# Interface edits in a nanobody designed against 4a-hydroxytetrahydrobiopterin dehydratase

The starting design is a nanobody whose three CDR loops rest on a mostly helical face of 4a-hydroxytetrahydrobiopterin dehydratase from a Nitrospirota bacterium. All structures are predicted, and each outcome comes from comparing computed interfaces, not from measurement.

Target sequence: METAMDSGWIESGSAIEREFTFSSYLDGAKFAATVAEKAEEVAHHPDIVIGYKKVKIITTTHDRGDTVTQKDINLANEIDTLYQAG

Starting design: EVQLQASGGGLVQAGGSLRLSCAASGSSFSVYRMAWYRQSPGKERELVAKSSYFGTTYADSVKGRFTISNDAAKNTVDLQMNSLKPEDTAVYYCNAVAYLRGPSGSTLEDVWGQGTQVTVSS

Computed backbone of the complex, before any changes:
């Protein structure tokens, strides 16, 4: 299992999570919506928590007993790319 | 496909002001980041100002004189240019990073406007 390219993801029980920060609330909400679209494309869905100028994303693989798999690592890398391009 | 339309350039005396505006239009897109660049004859294109997830960045040569502002709901970005100097003479280009949605997936794309001339005379 490959680790995420960016070291900003941390283990939290049976998942990995990362908090992203933004200069505006709306940018965070738009980022969250884009992440949701990517999740649909790859058929792997994280929990997305939109806070004030912050978005926390939590991903795990539920059909493997709630454990981190390559699907989660791949999704994390895609999300990091979307964030860094913004 | 996304297109950028910039406006507001022209001739102005040193010490004057201009406001540039740029609007993104098209279908099946969202704008991630918008920026202004400029290019003088014989020089490479340089970043003037950008608005991103990390806040606003300005070139050192324009700090305190130029202000970038964006309206994310309207996909527009403006550049207010005050205390203009002859050295600010250039073609100003609007740039955006856009997320394009297509039937085989979505991609990030770097999009450029045609440019608008700003000329600052002594």
């Amino acid at each position: 299992m490959e680790t995420a390219m960016d070291s900003g993801w941390i283990e939290s029980g049976s998942a990995i999570e990362r908090e992203f920060t933004f200069s505006s609330y709306l940018d965070g909400a738009k980022f969250a919506a884009t992440v949701a679209e990517k999740a649909e494309e790859v058929a792997h869905h994280p929990d997305i928590v939109i806070g004030y100028k912050k978005v926390k994303i939590i991903t795990t693989t539920h059909d493997r007993g709630d454990t981190v798999t390559q699907k989660d690592i791949n999704l994390a890398n895609e999300i990091d790319t979307l964030y860094q391009a913004g | 496909e996304v297109q950028l339309q910039a406006s507001g350039g022209g001739l102005v005396q040193a010490g004057g002001s201009l406001r540039l505006s740029c609007a993104a239009s098209g279908s099946s897109f969202s704008v991630y980041r918008m920026a202004w660049y400029r290019q003088s004859p014989g020089k490479e294109r340089e970043l003037v100002a950008k608005s991103s997830y990390f806040g606003t960045t300005y070139a050192d040569s324009v700090k305190g004189r130029f202000t970038i502002s964006n309206d994310a709901a309207k996909n527009t970005v403006d550049l207010q240019m005050n205390s203009l100097k002859p050295e600010d003479t250039a073609v100003y280009y609007c740039n955006a990073v856009a997320y394009l949605r297509g039937p085989s997936g979505s991609t990030l794309e770097d999009v450029w406007g045609q440019g608008t001339q700003v000329t600052v005379s002594s």

Numbering is sequential along each chain, not by an antibody scheme. In CDR2, binder Tyr53 nestles among aromatic target side chains. CDR1 meets the target's C-terminal end, while CDR3 reaches target Glu37 through an Arg101 salt bridge and target Glu41 through Ser106 hydrogen bonds. Each variant edits the best binder so far, the incumbent, and is compared with it.

## 1. Arginine 33 to isoleucine

Binder Arg33 lies against target Gly86. Predicted affinity falls sharply, and the edit is dropped. The variant cannot be placed reliably, perhaps because this site prefers a long, positive side chain to a branched hydrocarbon.

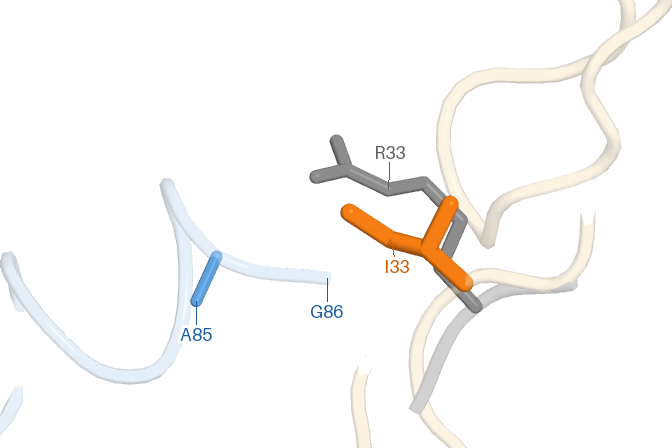
Arginine 33 (gray) to isoleucine (orange), overlaid on the earlier pose beside target Ala85 and Gly86 (blue). In every panel, a dashed line is a polar contact in that particular model; only those that persist from model to model count as bonds in the text.

## 2. Tyrosine 53 to phenylalanine, phenylalanine 54 to histidine

Binder Tyr53 touches target Phe22, Asp27, Phe31, Tyr83 and Gly86 and pairs backbones with Ser23; binder Phe54 touches target Tyr83. The pair is computed to be favorable and is kept.

Phe53 retains those partners and adds hydrogen bonds to target Gly86 and Ser23. Binder His54, Val31 and Gly55 gain hydrogen bonds to target Tyr83, Lys30 and Ser23, respectively. The loop may seat more closely, although neither edit can be credited alone.

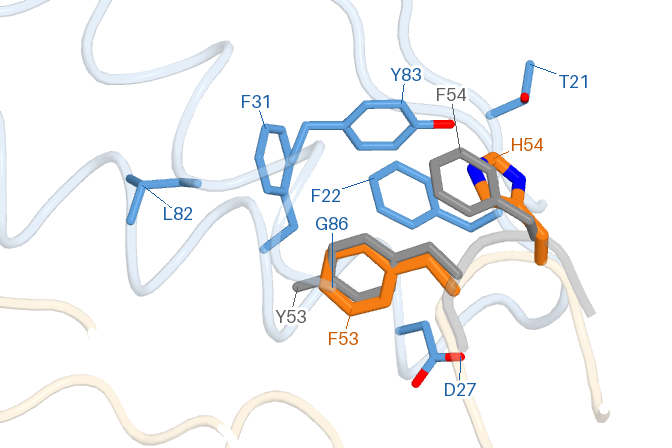
Tyrosine 53 to phenylalanine and phenylalanine 54 to histidine, with target Phe22, Phe31 and Tyr83.

## 3. Phenylalanine 53 to glutamate

Binder Phe53 occupies the target's aromatic pocket. The edit is computed to be strongly unfavorable and is discarded. No dependable pose emerges; glutamate probably brings an uncompensated charge into nonpolar surroundings, near target Asp27.

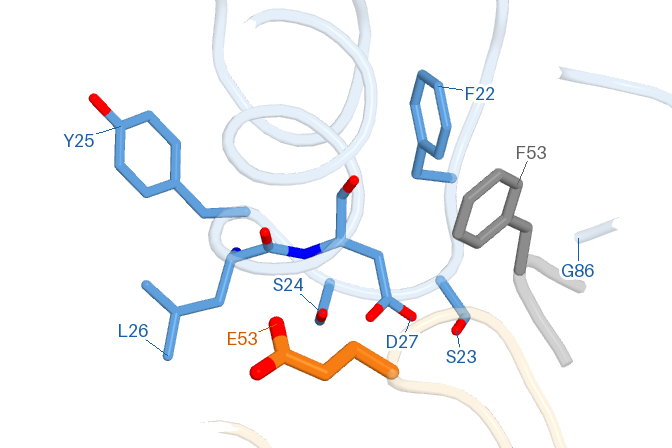
Phenylalanine 53 to glutamate, overlaid on the earlier pose near target Phe22 and Asp27.

## 4. Valine 31 to leucine, glycine 105 to serine, leucine 108 to isoleucine

The Val31 backbone hydrogen-bonds to target Lys30, Gly105 grazes target Glu41, and Leu108 covers target Leu82 and Ala85. Predicted affinity falls, so the incumbent stays. These contacts persist and Ile108 also reaches target Thr81, leaving the decline unexplained.

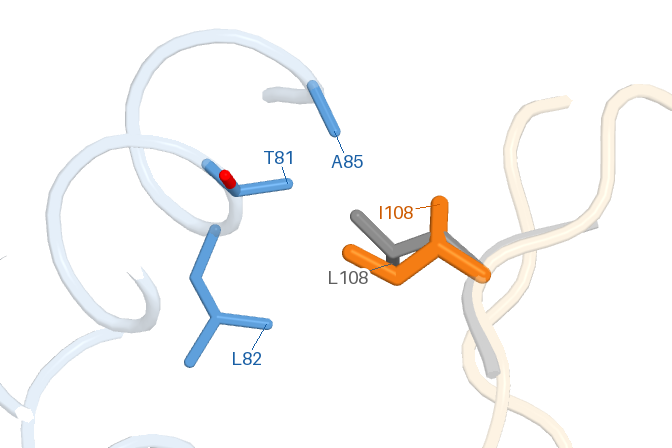
Leucine 108 to isoleucine, with target Thr81, Leu82 and Ala85.

## 5. Tyrosine 32 to leucine

Binder Tyr32 spans target Thr34, Leu82, Ala85 and Gly86, hydrogen-bonding to the Leu82 backbone. Predicted affinity rises, and this variant becomes the incumbent.

Leu32 touches only target Thr34. Binder Ala72 and Asn75 gain hydrogen bonds to target Lys30, while binder Phe53 and Gly55 lose their recently added bonds to target Ser23. The smaller side chain may let the nanobody settle differently.

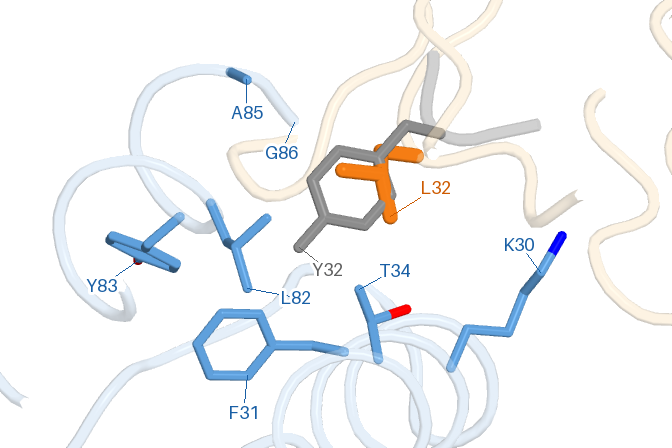
Tyrosine 32 to leucine, with target Lys30, Thr34 and Leu82.

## 6. Valine 97 to isoleucine

Binder Val97, in CDR3, rests on target Ala85. Predicted affinity is essentially unchanged, and valine stays. Isoleucine meets the same partner, so its extra carbon apparently adds little.

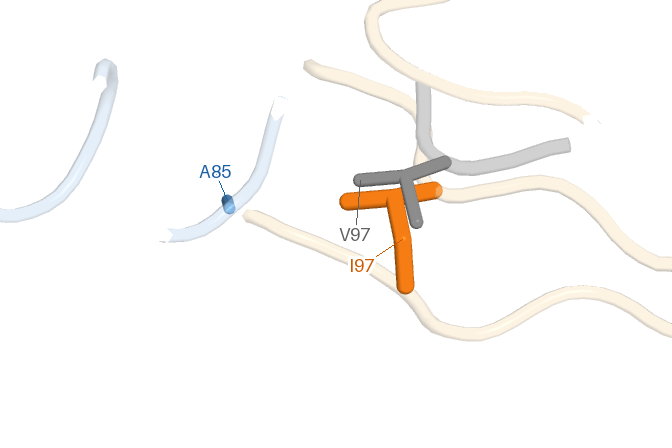
Valine 97 to isoleucine, beside target Ala85.

## 7. Valine 31 to glutamine, phenylalanine 53 to histidine, arginine 101 to histidine

Val31 bonds to target Lys30, Phe53 fills the pocket, and Arg101 pairs with target Glu37. A steep fall in predicted affinity leaves the incumbent standing. The binding mode becomes uncertain; a more polar pocket ring and removal of the salt-bridging arginine could both contribute.

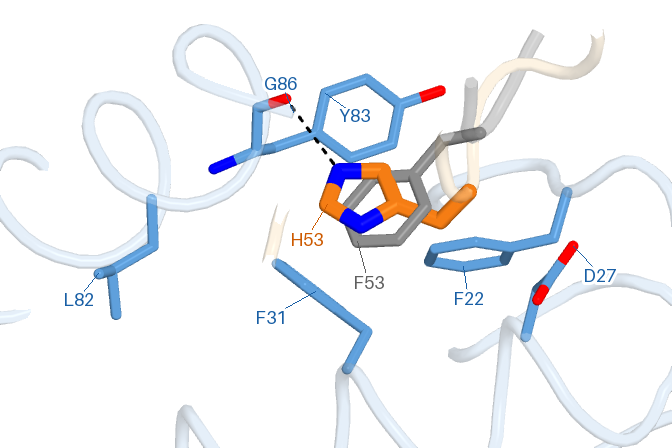
Phenylalanine 53 to histidine, among target Phe22, Phe31 and Tyr83.

## 8. Serine 30 to aspartate, phenylalanine 53 to isoleucine

Binder Ser30 skims target Thr34 and Glu37, while binder Phe53 sits in the pocket. Together the edits are computed to be unfavorable, and neither is kept.

Asp30 puts negative charge near target Glu37, and Ile53 misses target Phe31. Hydrogen bonds to target Lys30 and packing against target Lys38 also disappear. Repulsion and an underfilled pocket are both plausible causes.

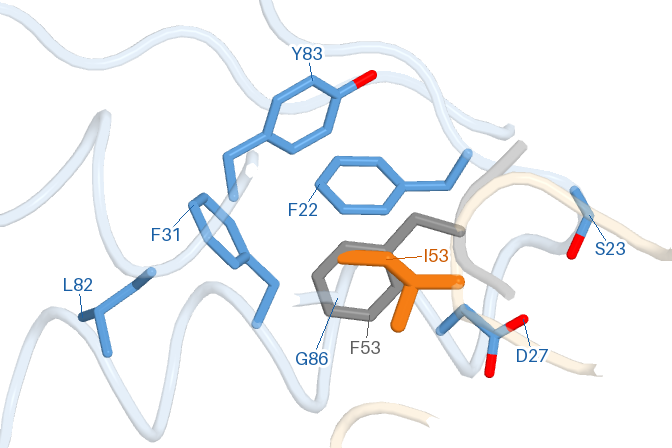
Phenylalanine 53 to isoleucine, among target Phe22, Phe31 and Tyr83.

## 9. Aspartate 110 to asparagine

Binder Asp110, in CDR3, has no lasting target partner. Predicted affinity holds level, and aspartate remains. Asparagine is similarly unengaged, suggesting that this charge matters little.

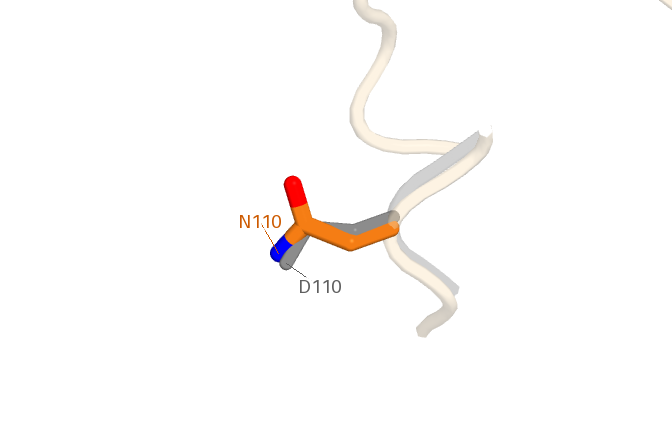
Aspartate 110 to asparagine, with no target residue nearby.

## 10. Glycine 55 to leucine, leucine 108 to arginine

Gly55 brushes target Ser23, and Leu108 lies over target Leu82 and Ala85. The combination is computed to be highly unfavorable and is set aside. No convincing complex is predicted. Leucine might crowd CDR2, or arginine might suit the nonpolar patch poorly.

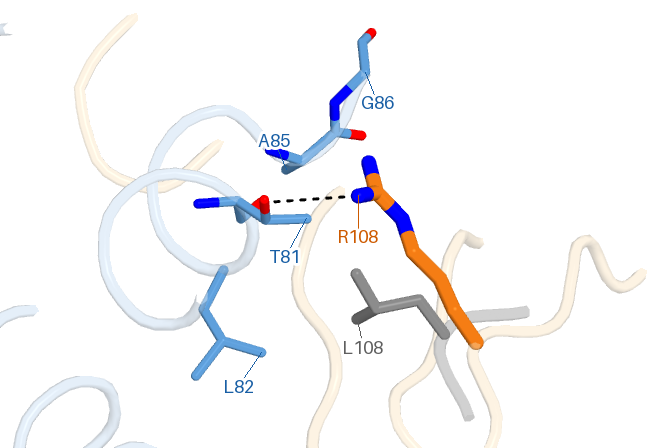
Leucine 108 to arginine, near target Leu82 and Ala85.

## 11. Arginine 33 to lysine

Binder Arg33 still contacts target Gly86. The edit is computed to be roughly neutral and is not adopted. Lysine preserves that contact and hydrogen-bonds to the target Ala85 backbone, consistent with either long, positive side chain serving here.

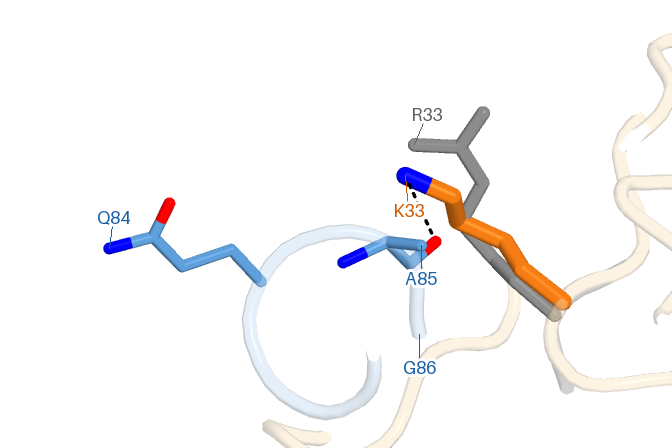
Arginine 33 to lysine, with target Gln84, Ala85 and Gly86.

## 12. Arginine 33 to threonine, phenylalanine 53 to aspartate, histidine 54 to glutamine

The original residues engage the target's Gly86, aromatic pocket and Tyr83, respectively. Predicted affinity falls far below that of the incumbent, which stays. The pose is unresolved. Variants 1 and 3 make positions 33 and 53 likely contributors, but glutamine's share is unknown.

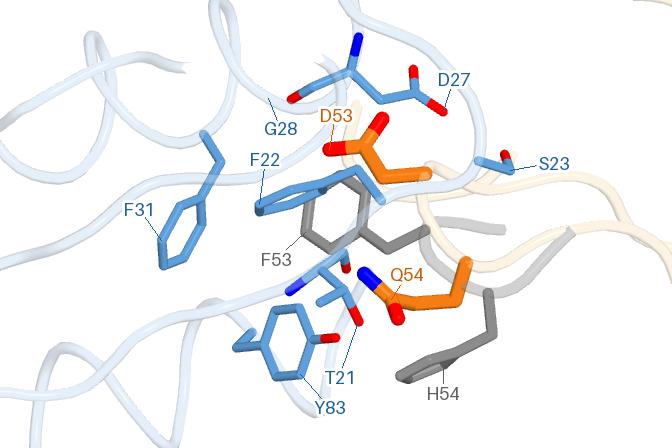
Phenylalanine 53 to aspartate and histidine 54 to glutamine, overlaid on the earlier pose near target Phe31 and Tyr83.

## 13. Leucine 32 to lysine

Binder Leu32 leans on target Thr34. With lysine, predicted affinity falls heavily, so leucine is retained. Placement becomes unreliable, possibly because the new charge would lie between target Lys30 and nonpolar Leu82.

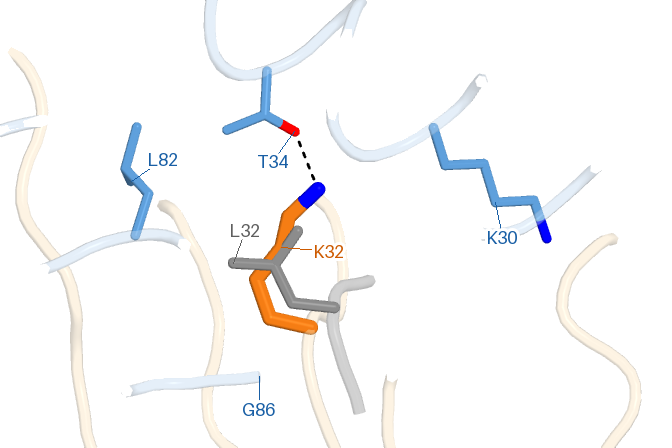
Leucine 32 to lysine, with target Lys30, Thr34 and Leu82.

## 14. Leucine 32 to glutamate, tyrosine 99 to asparagine, glycine 105 to asparagine

Leu32 touches target Thr34; Tyr99 covers target Thr34, Lys38 and Leu82; Gly105 just reaches target Glu41. The set is computed to be very unfavorable and is dropped. Without a trustworthy pose, buried charge at 32 and lost ring packing at 99 remain tentative explanations.

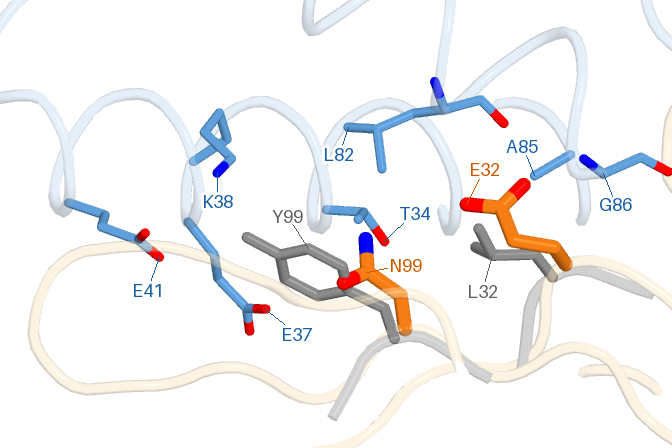
Tyrosine 99 to asparagine and leucine 32 to glutamate, overlaid on the earlier pose near target Thr34 and Leu82.

## 15. Tyrosine 99 to phenylalanine

Binder Tyr99 lies across target Thr34, Lys38 and Leu82. Predicted affinity rises, giving a new incumbent.

Phe99 keeps those partners and adds target Glu37. Binder Arg33 now hydrogen-bonds to the target Ala85 backbone, and binder Ser106 to target Lys38. The ring seems to supply the useful packing, and may fit more snugly without its hydroxyl.

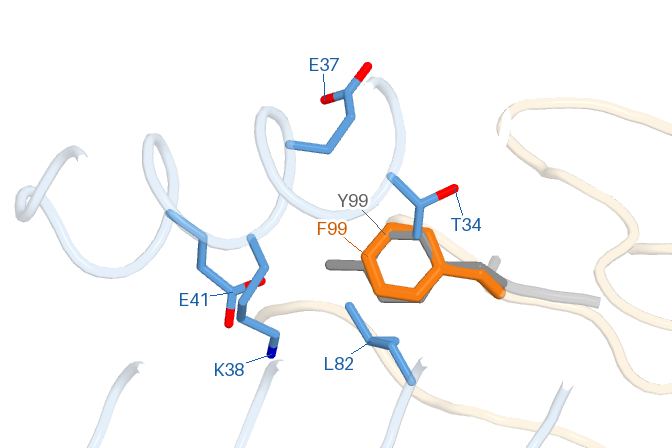
Tyrosine 99 to phenylalanine, with target Thr34, Glu37, Lys38 and Leu82.

## 16. Serine 30 to threonine

Binder Ser30 makes glancing contact with target Thr34. Predicted affinity scarcely moves, and the incumbent holds. Thr30 meets target Lys30, a gain perhaps offset as binder Leu32 leaves target Thr34 and binder Ala72 loses its bond to target Lys30.

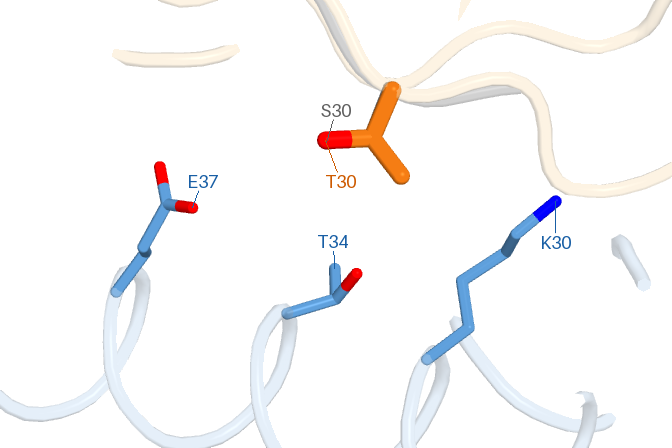
Serine 30 to threonine, near target Lys30, Thr34 and Glu37.

## 17. Aspartate 110 to asparagine

Binder Asp110 lacks a stable target contact in this incumbent too. The computed effect is again negligible, and the edit is left out. Asn110 likewise finds no partner.

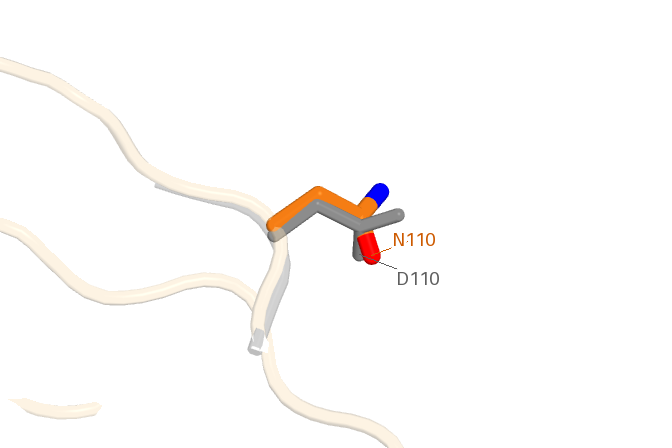
Aspartate 110 to asparagine, with no target residue in range.

## 18. Serine 30 to threonine, threonine 56 to lysine, leucine 100 to valine

Ser30 grazes target Thr34, while binder Thr56 and Leu100 make no persistent contact. The combination is computed to be favorable and is carried forward.

Contacts shift as in variant 16, and neither Lys56 nor Val100 engages the target steadily. Since threonine alone is neutral, the gain presumably involves at least one of the other edits, but the contacts do not show how.

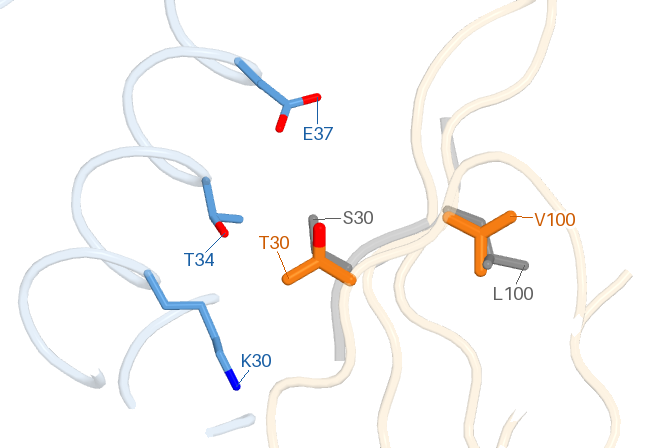
Serine 30 to threonine and leucine 100 to valine, with target Lys30, Thr34 and Glu37.

## What the predictions favor

Variant 18 is the best overall, with a confidently modelled interface and predicted affinity far above the start. It carries Thr30, Leu32, Phe53, His54, Lys56, Phe99 and Val100.

Final design: EVQLQASGGGLVQAGGSLRLSCAASGSSFTVLRMAWYRQSPGKERELVAKSSFHGKTYADSVKGRFTISNDAAKNTVDLQMNSLKPEDTAVYYCNAVAFVRGPSGSTLEDVWGQGTQVTVSS

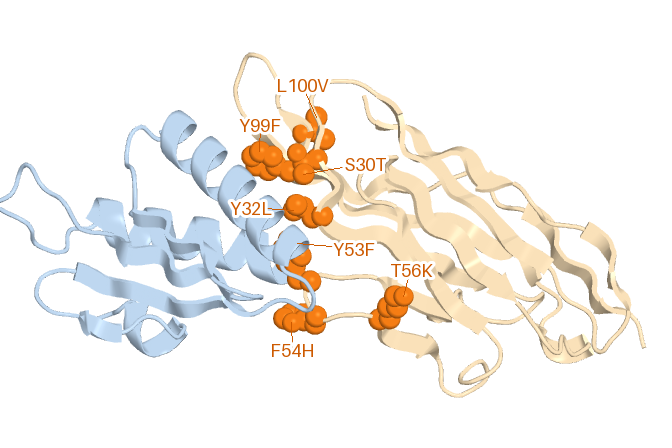
The final complex, with the target pale blue, the binder pale orange and changed side chains as orange spheres.

The predictions favor two nonpolar rings on the binder: Phe53 among target Phe22, Phe31 and Tyr83, and Phe99 against target Thr34, Glu37 and Leu82. Binder His54 adjoins the pocket, while binder Val97 and Leu108 cover target Ala85. Position 33 suits arginine or lysine, and position 32 does best with leucine, despite its lack of steady contact in the final model.

Polar contacts surround this packing, although none is tested in isolation: the CDR2 backbone with target Ser23, the Val31 backbone with target Lys30, Arg101 with target Glu37, and Ser106 with target Lys38 and Glu41.

Single edits argue against glutamate at 53, lysine at 32 and isoleucine at 33. Combined edits caution, less specifically, against other polar or smaller residues at 53, acids at 30 or 32, bulk at 55, ring loss at 99 and arginine at 108.